# Nanobody changes at the surface of a putative quinol monooxygenase

The target is a putative quinol monooxygenase from Peribacillus.

Target sequence: MITMHGYMKINKDHRTEFLEKVKDVIAASRAETGNISYNLYENTQEQNHFVMLEEWQDEEAIEIHGKTEHFQNFLKLAQSFLLEAPVIKRIS

Starting nanobody, numbered sequentially like the target: QVQLVESGGGSVQAGGSLRLSCAASGSNIRIYFGGWFRQAPGKEREGVAALIRLNGDTYYANSVKGRFTVSLDNAKNTVYLQMNSLKPEDTALYYCAALITDSSGRLSGSPPFYWGQGTQVTVSA

The two are predicted to dock like this:
Amino acid sequence: MITMHGYMKINKDHRTEFLEKVKDVIAASRAETGNISYNLYENTQEQNHFVMLEEWQDEEAIEIHGKTEHFQNFLKLAQSFLLEAPVIKRIS
Amino acid sequence: QVQLVESGGGSVQAGGSLRLSCAASGSNIRIYFGGWFRQAPGKEREGVAALIRLNGDTYYANSVKGRFTVSLDNAKNTVYLQMNSLKPEDTALYYCAALITDSSGRLSGSPPFYWGQGTQVTVSA
């Protein structure tokens, strides 16, 4: 099992659109065979600072996820919402 | 170790052009996603343009559509930002960010996103 954290700082002017659009990548990612969990959380002390907590079966699952259309579409859309490049941490 | 190196910044008069480069250094690596962000003095950082290698999809901020073009040179592992019809409001520190894979498409390093140090673009009236 591999745990990934994706930190995102979202422009406040795009919060509503981000939250609407992120539902698509969450639903599609959870449907991937190799996904164990895929959940979005917000920092209660820093509005619009989010983390995606992800659990994947193995390295192959992460590689497949990175090539999916829903991940690629989200990366493209995220460029309009993000204040900076996401910070991705592999925990295990 | 992978590093992203930006170049091509500088000073130009309004209406001019500049081409920014973001070269990924390292052996057996490929750029999967290349993106550009900018931060003007006194403003929040914003996404400018991005390209996904696999399908060639691009994104542009509304303020730069029709003027800026992002592209990728696979042989050189370099993402470019062609900036035409520059305006004083384009003055900013420009950063690249890239998602890097190995030559077989596997995620390389930890974290998989890499960031440059930035290159200054100054557009005078």

Nothing here is measured in an assay: all structures and effects on binding are model predictions.

## CDR3 and the neighbouring loops

Mutant 1 is Tyr59Phe/Arg106Gln/Ser110Thr/Phe113Ile. In the starting nanobody, the initial reference, Tyr59 rests on target Gln79 and Ser80, Arg106 forms a salt bridge with target Glu63, Ser110 grazes target Arg90, and Phe113 lies against target Pro86 and Ile88. Predicted binding is weaker. No reliable binding mode emerges, so the loss of the charge or of the Phe113 ring is only a possible cause.

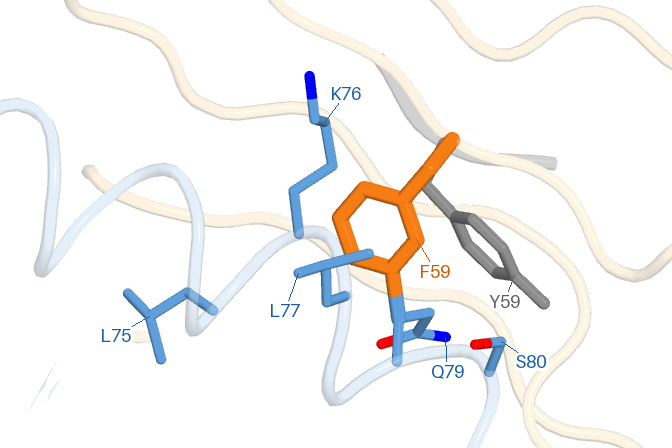
Tyr59Phe beside target Lys76, Gln79 and Ser80, with the old side chain gray, the new one orange and target residues blue. Here and below, any dashes link polar atoms that lie close in one sampled model; the text counts only contacts that most of the models share.

Mutant 2, Arg30Lys/Leu54Glu, replaces an arginine with no stable partner and a leucine that touches target Gln72. Predicted affinity is essentially unchanged, and the reference stays. Lys30 is also unengaged, while Glu54 hydrogen-bonds to target Gln72, apparently an even exchange for the packing.

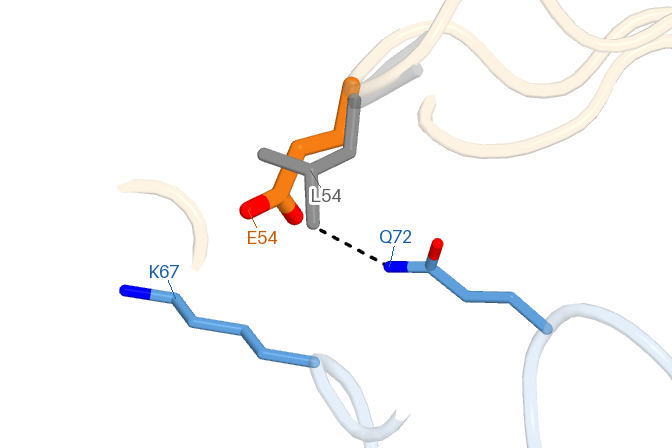
Leu54Glu with target Lys67 and Gln72.

Mutant 3, Tyr59Arg/Gly105Ser/Ser110Arg/Phe113Val, again removes the rings on target Gln79 and Pro86, and alters residues that skim target Lys67 and Arg90. The modelled interface deteriorates. The nanobody cannot be placed with confidence, though repulsion between Arg110 and target Arg90 might contribute.

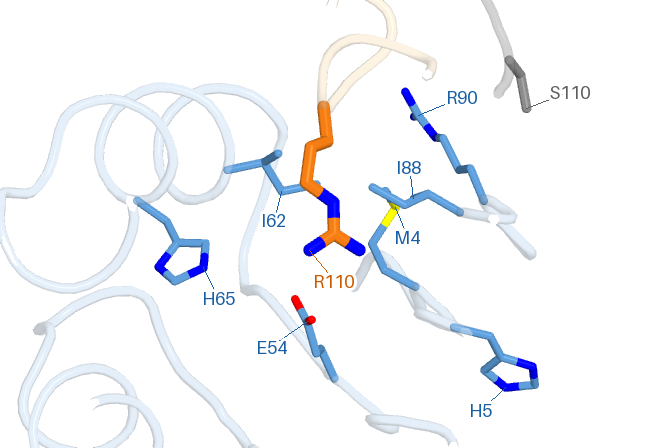
Ser110Arg, superposed on the reference pose, near target Ile62, Ile88 and Arg90.

Mutant 4 is Tyr32Asn/Phe113Tyr. Tyr32 hydrogen-bonds to the backbone of target Gly66 and to target Gln72, against which it also packs; Phe113 covers target Pro86 and Ile88. The pair is predicted to impair binding. The pose is uncertain, but asparagine may be too short to bridge tyrosine's partners, and the hydroxyl at 113 may suit a nonpolar patch poorly.

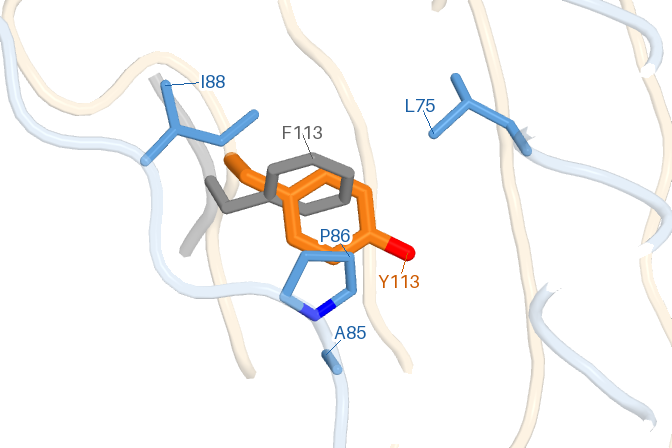
Phe113Tyr with target Leu75, Ala85, Pro86 and Ile88.

Mutant 5 is Leu54Glu/Ser108Gly/Ser110Asp/Pro112Arg. Leu54 meets target Gln72, Ser108 has no steady partner, Ser110 brushes target Arg90, and Pro112 sits on target Ile88. Predicted affinity increases greatly, and this mutant becomes the reference. The Gly108 backbone hydrogen-bonds to target Glu63 and Arg90, the Leu107 backbone also bonds to target Glu63, and Arg106 gains a salt bridge with target Glu60. Glu54 lies against target Lys67, Asp110 and Arg112 contribute little direct contact, and Tyr32 lets go of target Gln72. Adding glycine and removing proline may let CDR3 settle against the target, although no single change can be credited.

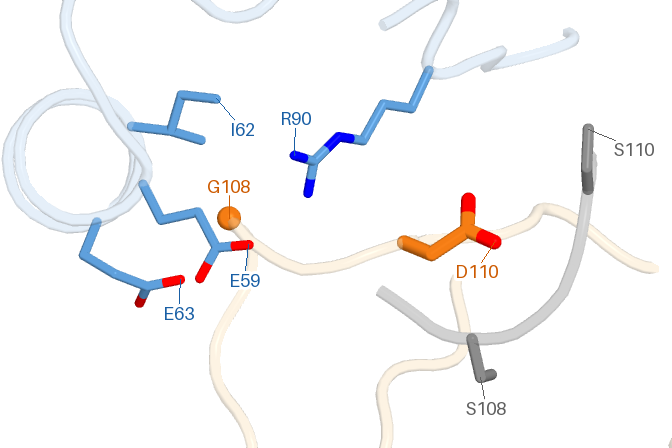
Ser108Gly and Ser110Asp near target Glu63 and Arg90, with the old nanobody superposed on the new pose.

Mutant 6 is Asn55Ala/Leu107Gly/Gly108Pro/Phe113Tyr. Asn55 hydrogen-bonds to target Gln72, Leu107 packs against target Phe71, the 107–108 backbone engages target Glu63 and Arg90, and Phe113 covers target Ala85, Pro86 and Ile88. Predicted binding is much weaker, with no trustworthy pose. Proline lacks an amide hydrogen and restricts the backbone, which could disrupt the loop's hydrogen bonds.

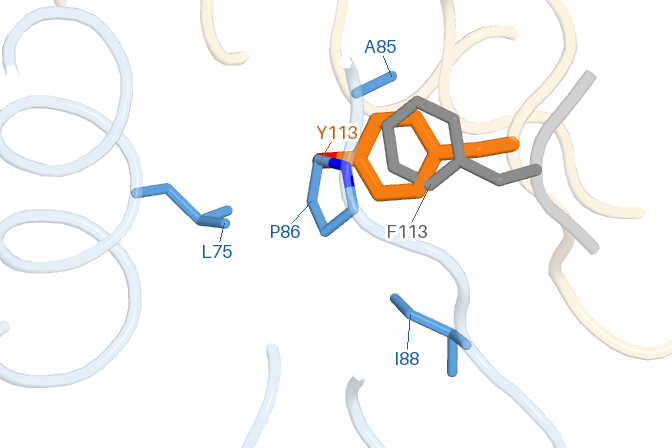
Phe113Tyr against target Ala85, Pro86 and Ile88.

## Around the target's Gln72–Ser80 helix

Mutant 7, Gly35Met/Ile52Leu, alters a glycine with no lasting contact and an isoleucine that touches target Gln72, Leu75 and Lys76. The modelled interface improves, and both changes enter the reference. Met35 reaches target Gln79 and Ala85, while Leu52 retains only target Gln72. Phe33 and Phe37 release target Gln79, and Gly108 loses its bond to target Glu63. Methionine plausibly fills space that glycine leaves empty.

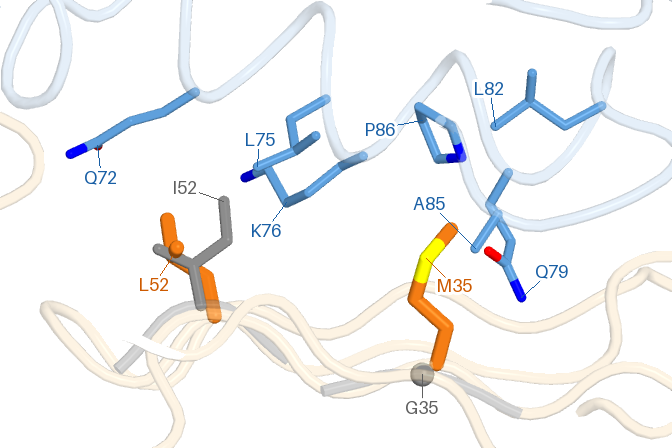
Ile52Leu and Gly35Met with target Gln72, Leu75, Gln79 and Ala85.

Mutant 8, Tyr59Gln/Phe113Ser, removes the rings lying on target Gln79 and Ser80 and on target Ala85, Pro86 and Ile88. Predicted affinity holds level, leaving the reference in place. Gln59 meets target Lys76, and Ser113 hydrogen-bonds to the target Pro86 backbone and touches target Val87. Met35 and Pro111 take up target Pro86 and Ile88, respectively, which may compensate for the missing phenylalanine.

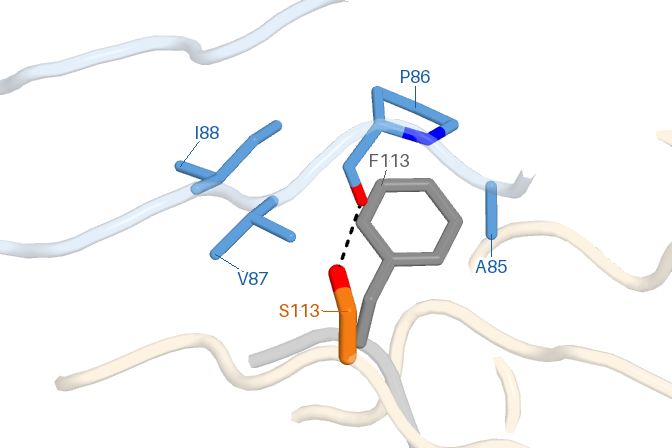
Phe113Ser with target Pro86, Val87 and Ile88.

Mutant 9 is Tyr32Asp/Phe33Trp/Glu54Asn/Gly108Tyr. In the reference, Tyr32 bonds to the target Gly66 backbone, Phe33 lies on target Leu75 and Lys76, Glu54 bonds to target Gln72, and the Gly108 backbone to target Arg90. The set is predicted to diminish binding sharply. Trp33 touches target Leu75 and Pro86, but Asn54 scarcely reaches target Gln72, and Asp32 and Tyr108 find no stable partners. The lost hydrogen bonds probably outweigh any benefit of the larger ring at 33.

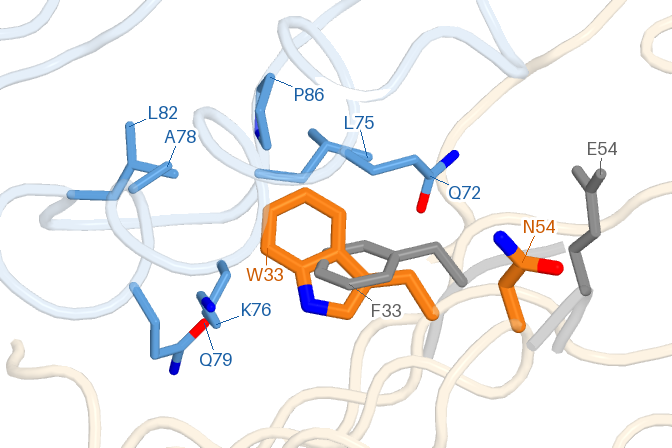
Phe33Trp and Glu54Asn with target Gln72, Leu75, Lys76 and Pro86.

Mutant 10, Tyr32Leu/Leu99Ile, replaces the tyrosine bonded to target Gly66 and a leucine that grazes target Ile88. The modelled interface deteriorates severely. Ile99 packs against target Ile88, but Leu32 is unengaged, Glu54 comes close to the like-charged target Glu63, and framework contacts with target Leu82 and Leu83 lapse. Hydrophobic bulk alone seems unable to replace tyrosine's reach and hydroxyl.

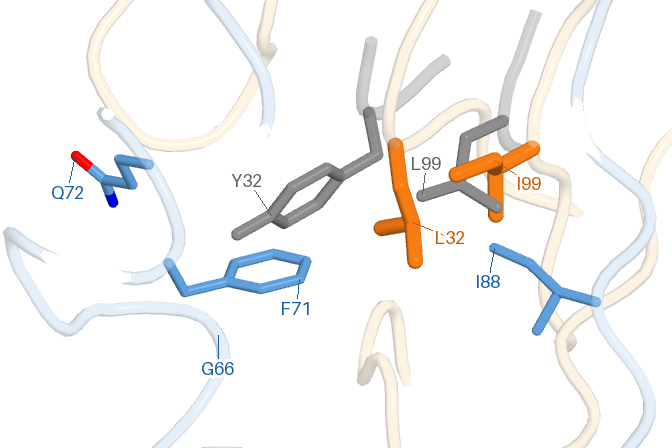
Tyr32Leu and Leu99Ile with target Gly66, Phe71, Gln72 and Ile88.

## The CDR3 backbone, Tyr32 and the target's Ala85–Ile88 patch

Mutant 11, Gly108Asn/Gly109Thr, adds side chains to glycines whose backbones hydrogen-bond to target Arg90. Predicted affinity decreases. Asn108 touches target Glu59 and Glu63, but neither position still bonds to target Arg90, and Arg106 loses its salt bridge with target Glu60. The loop may need a shape that glycine adopts more easily.

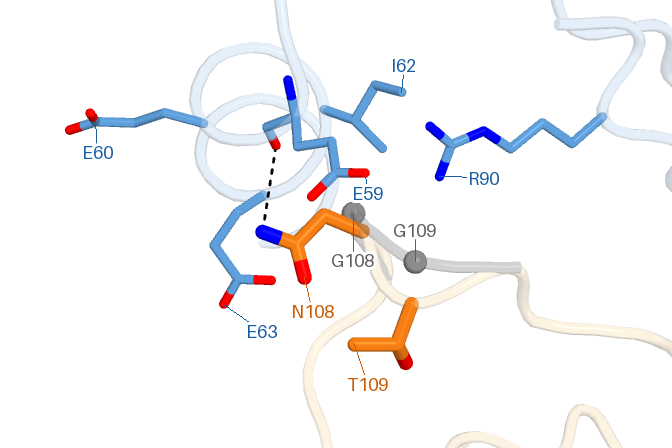
Gly108Asn and Gly109Thr with target Glu59, Glu60, Glu63 and Arg90.

Mutant 12, Tyr32Lys/Gly108Ala, alters the residues bonded to target Gly66 and Arg90, respectively. Predicted binding is far weaker. Ala108 packs against target Glu59 and Ile62, and its backbone bonds to target Glu63 and Arg90, whereas Lys32 has no steady contact and Gly109 releases target Arg90. Because alanine seems to be accommodated, losing Tyr32 is the likelier cause.

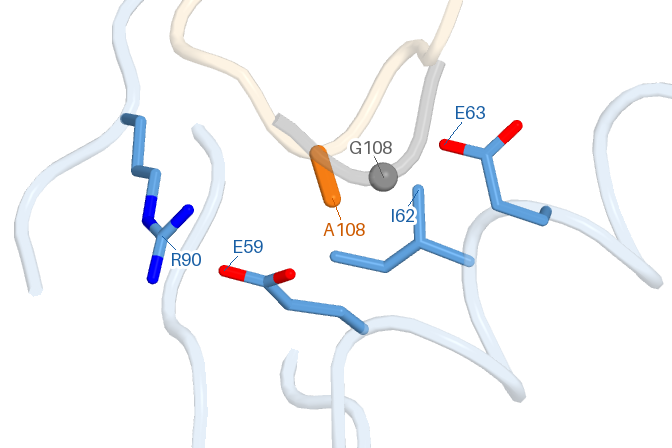
Gly108Ala with target Glu59, Ile62, Glu63 and Arg90.

Mutant 13, Met35Gly/Gly108Ser, restores two starting residues, replacing the methionine on target Gln79 and Ala85 and the glycine bonded to target Arg90. It is predicted to impair binding. Ser108 keeps the backbone bond and adds hydrogen bonds to target Glu63, but Gly35 makes no stable contact and Phe37 leaves target Leu82, Leu83 and Glu84. This suggests that Met35 helps seat the adjoining framework.

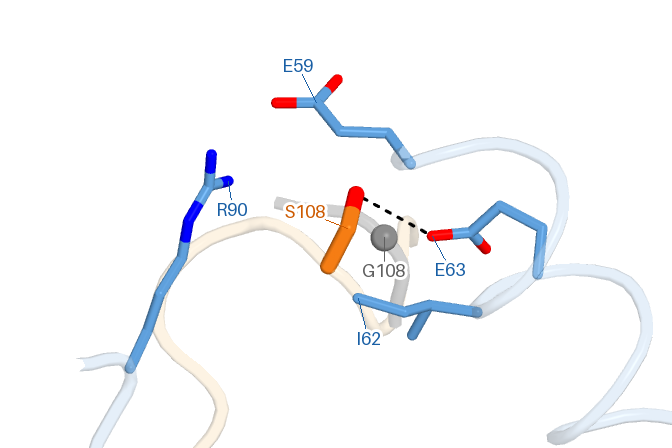
Gly108Ser with target Glu59, Ile62, Glu63 and Arg90.

Mutant 14, Tyr59Asn/Phe113Trp, exchanges the rings on target Gln79 and Ser80 and on target Ala85, Pro86 and Ile88. The modelled interface is about as good as before, and the reference stands. Asn59 hydrogen-bonds to target Gln79 and the target Lys76 backbone, and Trp113 extends to target Leu75. Loss of the Ala49 backbone bond to target Gln79 may offset these gains.

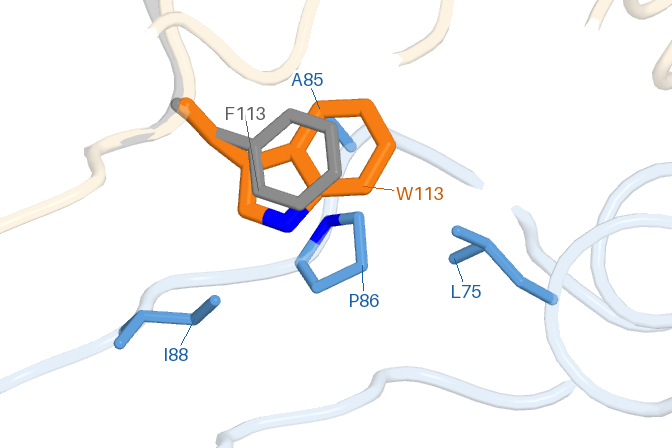
Phe113Trp with target Leu75, Ala85, Pro86 and Ile88.

Mutant 15 is Tyr32Asp/Asp57Ala/Leu99Ser/Gly108Glu. Tyr32 and Gly108 bond to target Gly66 and Arg90, Asp57 forms a salt bridge with target Lys76, and Leu99 skims target Ile88. Predicted affinity decreases steeply, and no dependable pose is found. Besides removing Tyr32 and the salt bridge, the changes probably put an unfavorable negative charge beside target Glu59 and Glu63.

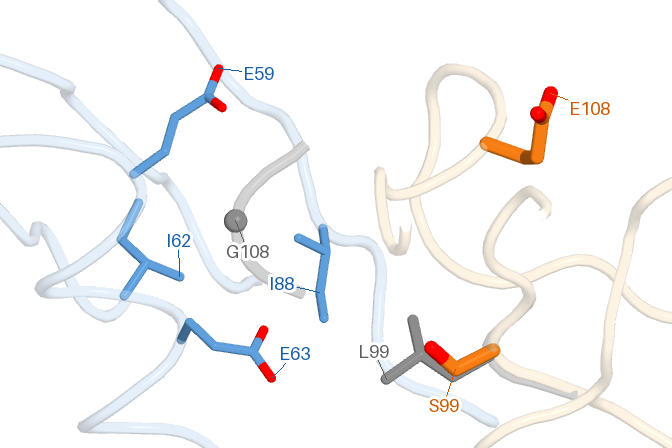
Gly108Glu and Leu99Ser, superposed on the reference pose, near target Glu59, Glu63 and Ile88.

## Around the target's Glu60–Lys67 helix

Mutant 16, Glu54Gly/Asp110Ser, removes a glutamate hydrogen-bonded to target Gln72 and an aspartate that only brushes target Arg90. The pair is predicted to boost binding and is carried forward. Gly54 has no steady partner, but Tyr32 regains its hydrogen bond to target Gln72 and packs against target Gly66 and Lys67. Ser110 rests on target Arg90, although Gly108 loses its bond there and Leu107 leaves target Phe71. Vacating position 54 may let Tyr32 settle, and shedding negative charge may suit the acidic helix nearby.

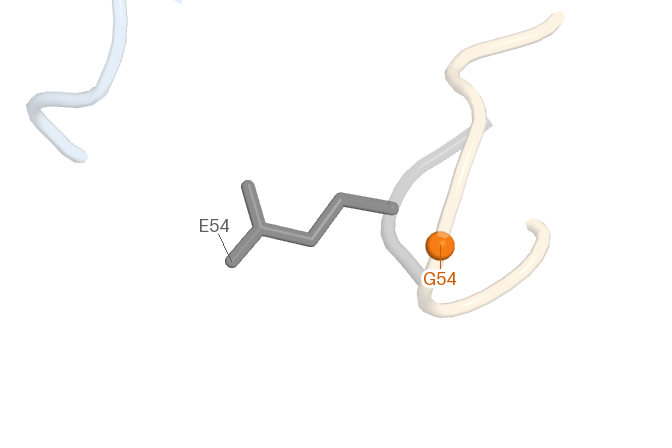
Glu54Gly, with the old nanobody superposed on the new pose and no target residue near enough to draw.

Mutant 17 is Leu107Ile/Ser110Asp. Leu107 packs against target Gly66 and bonds through its backbone to target Glu63, while Ser110 touches target Arg90. Predicted binding is weaker. Both replacements keep these contacts, so the cause may be indirect: Tyr32 no longer packs against target Gly66 and Lys67, and Leu99 loses target Phe71.

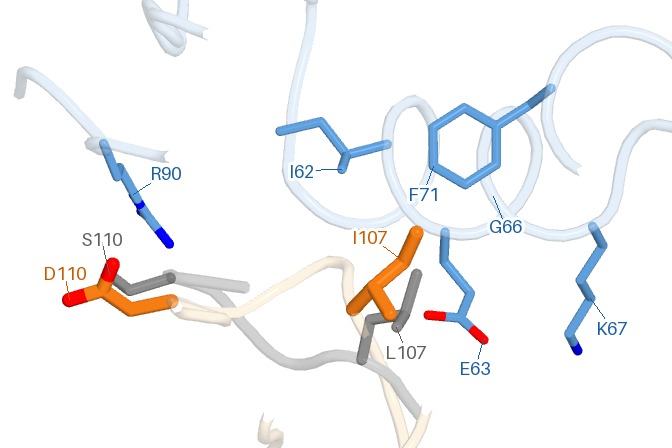
Leu107Ile and Ser110Asp with target Glu63, Gly66, Phe71 and Arg90.

Mutant 18 is Phe33Gln/Leu52Met/Arg106Tyr/Leu107Gly. Phe33 lies on target Leu75 and Lys76, Leu52 on target Gln72 and Leu107 on target Gly66, while Arg106 forms salt bridges with target Glu60 and Glu63. The modelled interface deteriorates greatly. No pose is reliable, but removing charge pairing and nonpolar packing together is a plausible explanation.

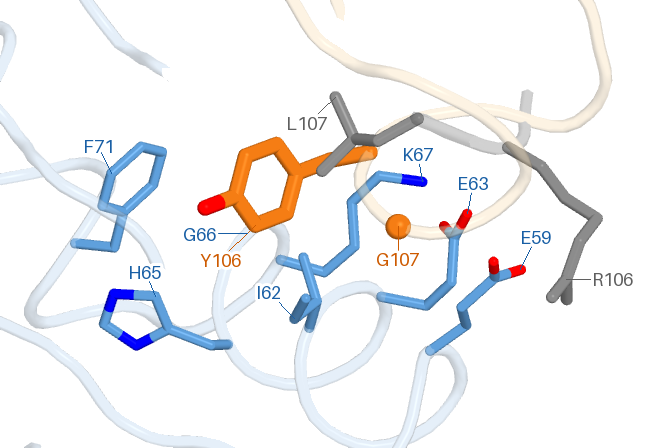
Arg106Tyr and Leu107Gly, superposed on the reference pose, near target Glu63, Gly66 and Phe71.

## The interface as a whole

The best design is mutant 16, which differs from the start by Gly35Met/Ile52Leu/Leu54Gly/Ser108Gly/Pro112Arg. Its interface is confidently modelled, and its predicted binding is much stronger.

Its sequence is: QVQLVESGGGSVQAGGSLRLSCAASGSNIRIYFGMWFRQAPGKEREGVAALLRGNGDTYYANSVKGRFTVSLDNAKNTVYLQMNSLKPEDTALYYCAALITDSSGRLGGSPRFYWGQGTQVTVSA

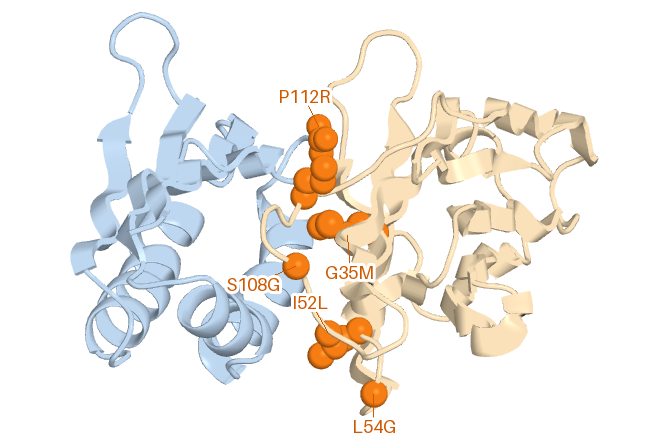
The final complex, with the target pale blue, the nanobody pale orange and side chains that differ from the start as orange spheres.

The predictions favor tyrosine at nanobody position 32, bridging target Gly66 and Gln72; every mutant lacking it fares worse, though each carries other changes too. They also favor arginine at 106 facing target Glu60 and Glu63, followed by leucine and a flexible Gly108–Gly109 stretch that offers its backbone to target Glu63 and Arg90. Glycine at 54 and serine at 110, taken together, are preferred to acidic residues.

Elsewhere, the favored design places Phe33 on target Leu75, Met35 on target Gln79 and Ala85, and Asp57 opposite target Lys76. Framework Phe37 covers target Leu82 to Ala85 and Arg45 pairs with target Glu84, though neither is varied here. Positions 59 and 113 are more permissive, accepting Gln/Ser or Asn/Trp as pairs. The predictions argue against replacing Tyr32, emptying position 35, removing the charge at 106, or putting bulky, rigid or acidic residues at 108.